# Substitutions in a minibinder against a Vibrionaceae DUF2787 protein

The target was a DUF2787 domain-containing protein from Vibrionaceae, or possibly one domain of it.

Target sequence: MSVISFAPTLLPVSNKLKSLLNQTLCDYLTQATQLNQQSADRYTFNFRDTSYNAENGGFRPVEIAINQQSSGEWNIEYITEFAYFGNYYPELERSMDFDISNNCWFTSYSGWLSLKTHQQDAKELYQLWEGNFLAYVDMDAYDQIKASC

Starting binder sequence: MTESEEIGYLITLVREAAALFAEGRIQEGLERLREGAERVAARGYPELRRELRELERAVAAGDRPAIRSTAAKAFNEGQDAFMRVLRDRISQ

Structure prediction before any mutation:
Amino acid sequence: MSVISFAPTLLPVSNKLKSLLNQTLCDYLTQATQLNQQSADRYTFNFRDTSYNAENGGFRPVEIAINQQSSGEWNIEYITEFAYFGNYYPELERSMDFDISNNCWFTSYSGWLSLKTHQQDAKELYQLWEGNFLAYVDMDAYDQIKASC
Amino acid sequence: MTESEEIGYLITLVREAAALFAEGRIQEGLERLREGAERVAARGYPELRRELRELERAVAAGDRPAIRSTAAKAFNEGQDAFMRVLRDRISQ
């Protein structure tokens, strides 16, 4: 098992999330079909409930990007959740985003906000979201988890 | 409790109930949902309260697809309600 070290963030990223990202990357890298794939310094993970749609709902998709610094530590670049949004022409749109690399965050109700000026509010939402996300992973809500470089 | 704390509490109850249902511990999950539904009714949040009651009904009917879909709706409504509370707080 590879051990990935994550750099500190302003958001309260739990050890459970760090462990999940480490395991997801390790699973991707150890797949038999990946024998010829070279190491990369950036990965994107997409968590999907393939039954999620505008009519019936379901578990909203999540994308998490990580990148490796020259020091060898990894950053969580961003965490984005998507939802169907709109009254008469629903499209899958960003509903929430923690853009850690750019020090900003987003909700569909507030738009983009600075992590520097609204940090406490961001932390509260992050803690709620992370708790939900990890619970969804534990209950196998995501039937498709894809990694890419 | 503040509004954000109440929503967080109710979402925690939904998380616990969903985990119990996934483990087959149906009666324990029903107890957690009933507790949450009572708190929502006493404290407001009618859309979240509706989803919690629909989840309770789906569990009582033993309808596994409905349990899953209603739990997802409850989580989504709770998170959306939290975002709206934050919007209102930030706009002050």

Every structure and binding effect described here was predicted by computation, not measured.

## Trial 1: I11L

The starting binder was the first template, the design against which a substitution was judged. In its helix 1, Ile11 rested against target Leu128 and was changed to leucine. Predicted affinity stayed about level, and isoleucine was retained. Leucine met the same residue, suggesting that the two isomers served similarly, while binder Phe75 gained contact with target Asn132.

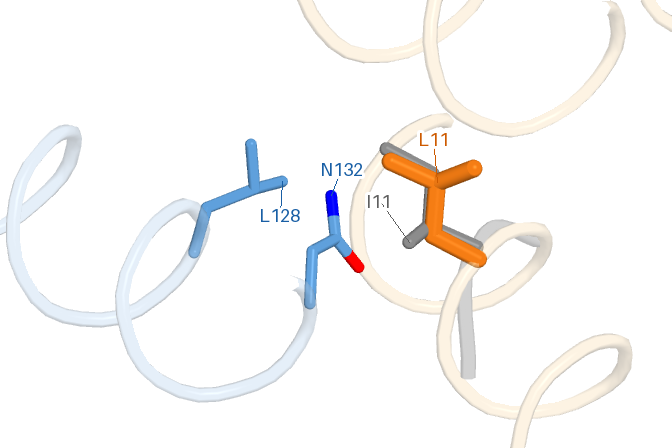
I11L beside target Leu128 and Asn132, with the old side chain in gray, the new one in orange and target residues in blue. Only one of the repeated predictions is pictured each time, with dashes for its possible hydrogen bonds; a bond that most other predictions lack is treated as absent in the text.

## Trial 2: G8P

Proline replaced binder Gly8, a helix 1 residue that only grazed target Leu128. The modelled interface was essentially unchanged, so glycine stayed. Proline made the same marginal contact. It often disrupts helices, but no net penalty appeared here.

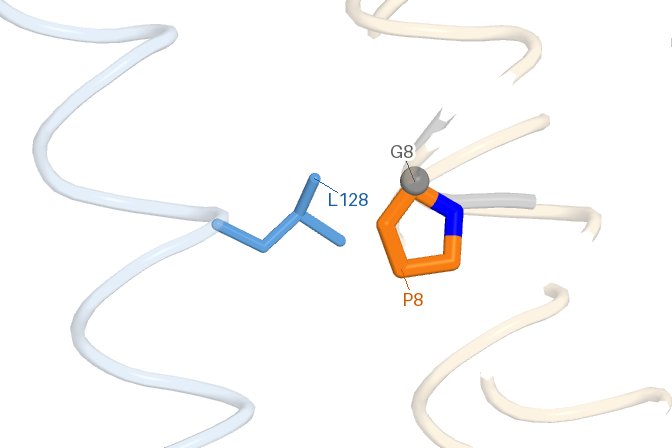
G8P near target Leu128.

## Trial 3: I11V

Binder Ile11, lying against target Leu128, was shortened to valine. Predicted affinity increased, and this variant became the template. Valine kept the contact, and binder Gln79 now reached target Leu128 too. The smaller side chain may have let helices 1 and 4 settle more closely around that leucine in this particular template.

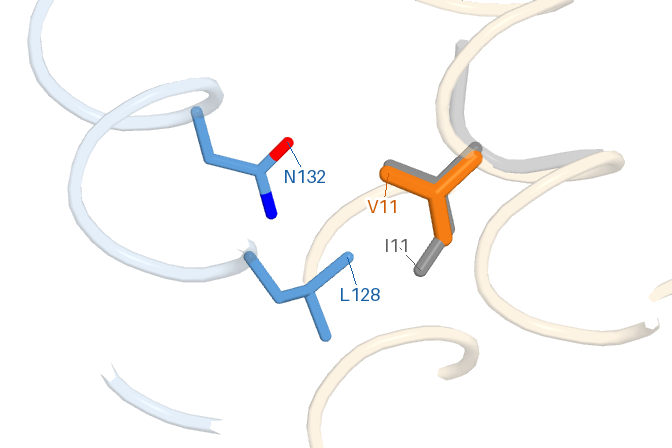
I11V with target Leu128 and Asn132.

## Trial 4: V14L

Val14, in binder helix 1, had no consistent contact with the target and was exchanged for leucine. The modelled interface improved, and the substitution was carried forward. Leucine did not engage the target either, although binder Phe75 gained contact with target Met139. An indirect adjustment of the helices was possible, but the contacts did not establish a cause.

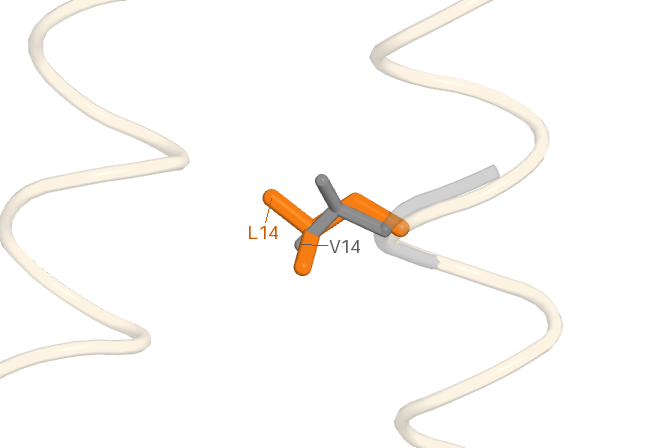
V14L, with no target residue close enough to be drawn.

## Trial 5: S91A

Near the end of binder helix 4, Ser91 lacked a steady target partner and was changed to alanine. There was no appreciable change in predicted affinity, and the template kept serine. Alanine also stayed clear of the target, so the hydroxyl group probably mattered little.

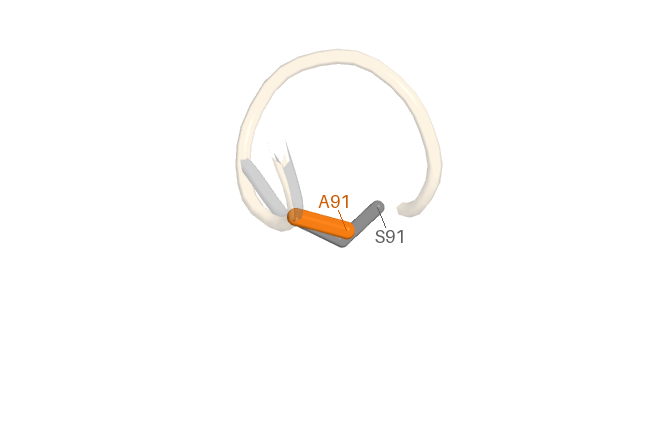
S91A, with no target residue near enough to show.

## Trial 6: D80F

Asp80, in binder helix 4, formed a salt bridge with target Arg60 and leaned on target Tyr109. With phenylalanine in its place, the modelled interface fared about the same, and the substitution was set aside. The ring lay against target Arg60, Phe85 and Tyr109. Binder Gln79 gained a hydrogen bond to target Asn132 but lost touch with target Leu128. Aromatic packing may have roughly compensated for the lost charge pair.

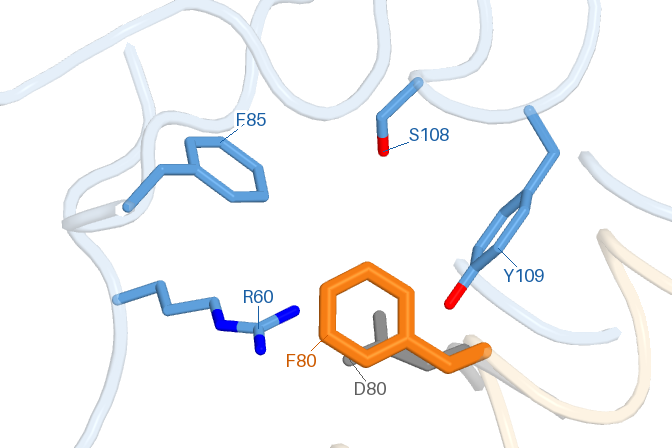
D80F among target Arg60, Phe85, Ser108 and Tyr109.

## Trial 7: G36Y

Tyrosine was introduced in binder helix 2 at Gly36, which had no regular contact with the target. Predicted affinity increased, and Tyr36 joined Val11 and Leu14 in the template.

The tyrosine only brushed target Leu128, but contacts along helix 1 changed. Binder Val11 now reached target Glu124 and Gln127, and binder Leu14 met target Leu128. Binder Arg15 gave up its hydrogen bonds to target Asn132 and the Leu128 backbone, along with its contact with target Ala135. The bulky ring probably acted by reseating helix 1 against the target's helix, where the new packing may have outweighed the lost bonds.

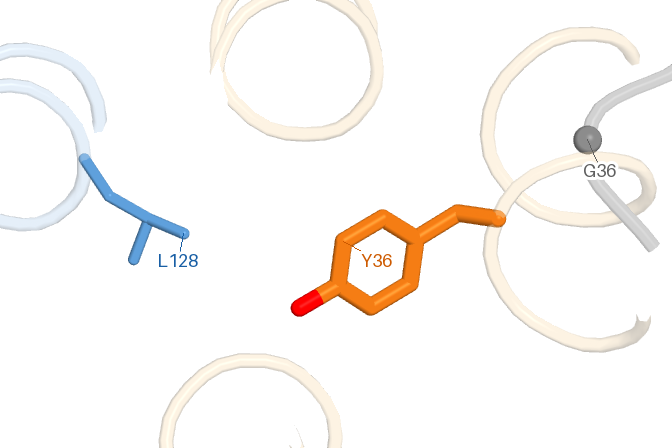
G36Y near target Leu128, with the old binder laid onto the new pose.

## Trial 8: L14A

Binder Leu14, by now touching target Leu128 and Asn132, was cut back to alanine. The modelled interface neither improved nor deteriorated appreciably, and leucine remained. Alanine kept only the Leu128 contact. Binder Tyr36 settled against target Leu128, while binder Val11 and Arg15 lost contact with it, and Arg15 also left target Gly131. With tyrosine available to cover Leu128, a large side chain at position 14 was apparently dispensable.

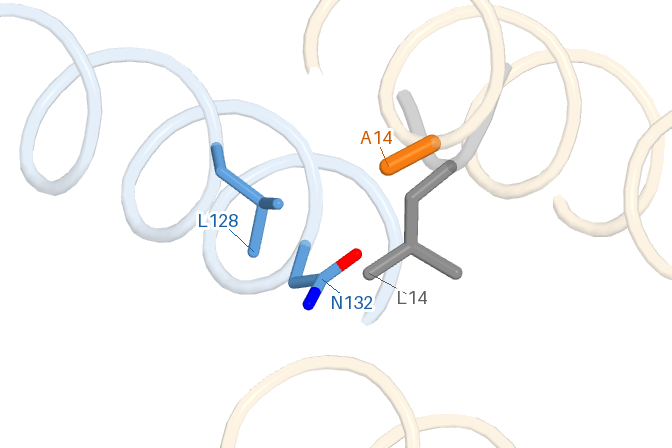
L14A with target Leu128 and Asn132.

## Trial 9: V11I

Binder Val11, which contacted target Glu124, Gln127 and Leu128, was returned to isoleucine. Predicted affinity held about steady, so valine stayed. Isoleucine had the same partners; binder Ile7 gained contact with target Glu124, and binder Arg15 lost its packing against target Gln127. Valine's earlier advantage thus seemed to depend on its surroundings, which V14L and G36Y had since altered.

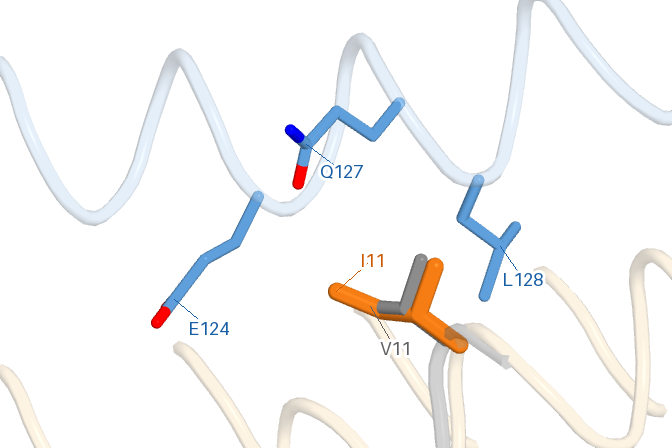
V11I beside target Glu124, Gln127 and Leu128.

## Trial 10: F21W

In binder helix 1, Phe21 made glancing contact with target Met139 and was enlarged to tryptophan. This left predicted affinity much as it was, and the template was unchanged. The larger ring lay more fully against the methionine, but extra packing at this edge of the site appeared to be worth little.

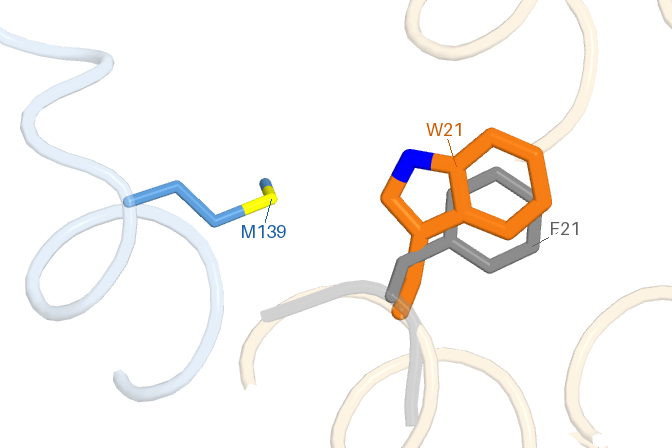
F21W next to target Met139.

## Trial 11: M83Y

Tyrosine replaced binder Met83, a helix 4 residue nestled among target Met96, Thr107, Tyr109 and Leu125. The modelled interface was comparable, and methionine was kept. Tyrosine contacted the same residues, while binder Gln79 lost contact with target Leu128. This largely nonpolar patch seemed to accept either a flexible chain or an aromatic ring.

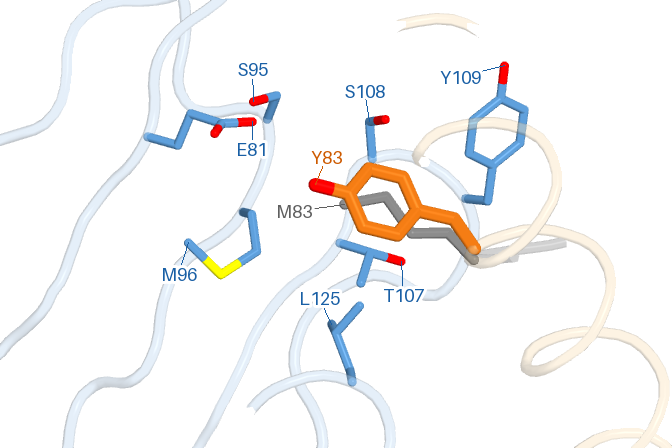
M83Y with surrounding target residues, including Met96, Thr107, Tyr109 and Leu125.

## Trial 12: R89M

Arg89, in binder helix 4, formed salt bridges with target Asp121 and Glu124 and was changed to methionine. Predicted affinity scarcely moved, and arginine remained. Methionine only skimmed Asp121, while binder Ile7 gained contact with target Glu124. The salt bridges may have contributed little overall, as is common where water competes for charged groups.

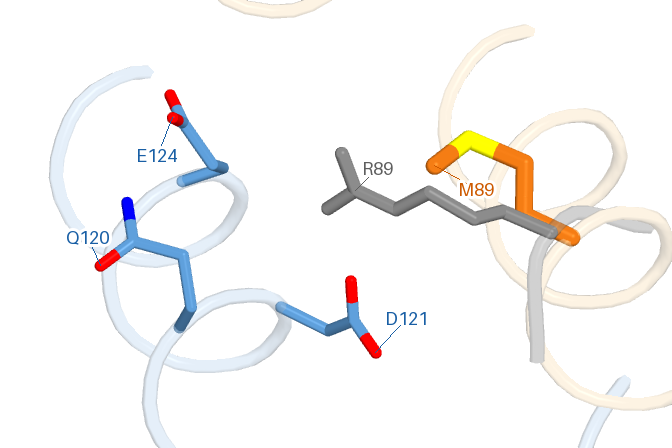
R89M near target Gln120, Asp121 and Glu124.

## Trial 13: E51R

Glu51, in binder helix 3, had no persistent target contact, and arginine reversed its charge. The modelled interface came out about even, and the substitution was not adopted. Arginine found no target partner either, which probably explained the indifference to charge.

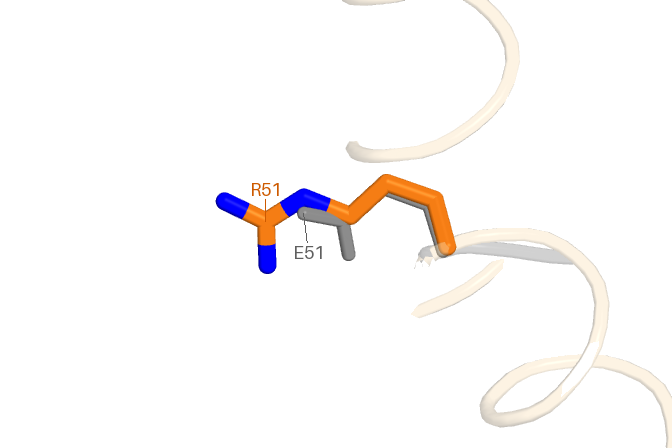
E51R, with no target residue within drawing range.

## Trial 14: Q79W

Tryptophan replaced Gln79 of binder helix 4, which hydrogen-bonded to target Glu81 and touched target Leu128. Predicted affinity was about the same, so glutamine stayed. Tryptophan preserved the hydrogen bond and spread across target Glu81, Met96, Leu125, Leu128 and Trp129. Binder Met83, however, lost contact with target Met96 and Leu125. The ring seemed partly to take over surface that its neighbour had already covered.

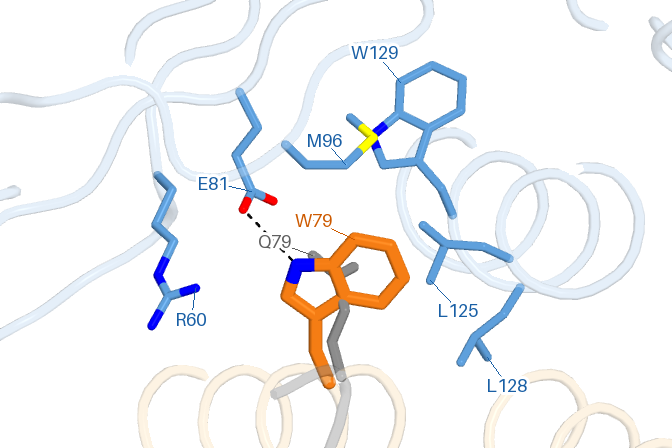
Q79W among target Arg60, Glu81, Met96, Leu125, Leu128 and Trp129.

## Trial 15: S69T

Ser69, in binder helix 4, had no stable contact with the target and was changed to threonine. No clear shift in predicted affinity followed, and serine was retained. Threonine just reached target Asn56, probably too lightly to matter.

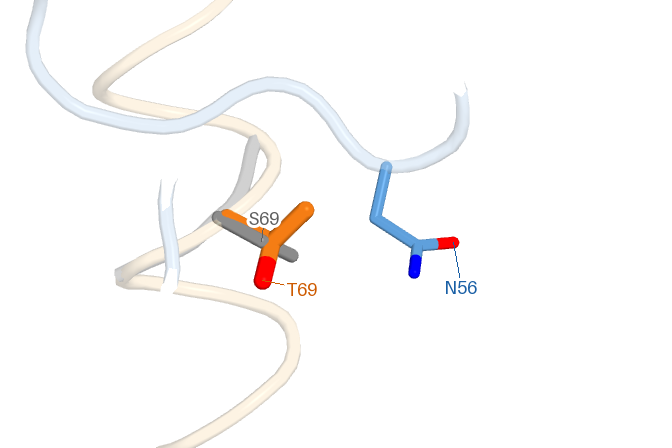
S69T near target Asn56.

## The design with I11V, V14L and G36Y

The best design overall was the template established in trial 7. Relative to the starting binder, its predicted affinity increased greatly, and its interface was modelled with confidence.

Final binder sequence: MTESEEIGYLVTLLREAAALFAEGRIQEGLERLREYAERVAARGYPELRRELRELERAVAAGDRPAIRSTAAKAFNEGQDAFMRVLRDRISQ

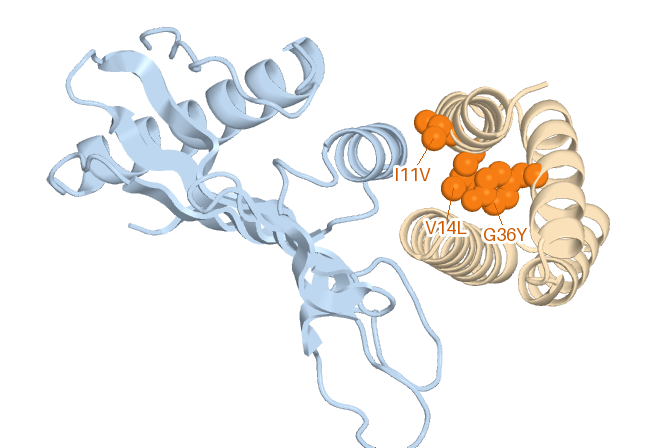
The whole final complex, with the target in pale blue, the binder in pale orange and the side chains from I11V, V14L and G36Y as orange spheres.

## What the target wants from a binder

The predictions favored nonpolar cover for the target helix bearing Leu125 and Leu128. Binder Val11 and Leu14 supplied it from helix 1, with Arg15 alongside, while Phe82, Met83 and Leu86 did so from helix 4. Tyrosine was preferred to glycine at binder position 36, probably for its effect on helix 1. Once it was present, isoleucine at 11 or alanine at 14 served about equally well.

Helix 4 carried most of the remaining contacts. Binder Phe75 lay against target Tyr136, and binder Ile90 against target Trp105. Among the polar groups, binder Arg68 paired with target Asp49, and binder Asn76 hydrogen-bonded to the backbone of target Gly58. These binder positions were never varied, so their importance was inferred from structure alone. Both residues tried at 79 donated a hydrogen bond to target Glu81, while position 80 accepted an acidic or aromatic side chain beside target Arg60.

No substitution clearly decreased predicted affinity, so none marked a forbidden side chain. The predictions did not, however, reward enlarging residues already on the target, trading salt bridges for nonpolar groups, or altering the outlying binder positions 51 and 91. They favored substitutions that appeared to adjust how the binder's helices sat around target Leu128.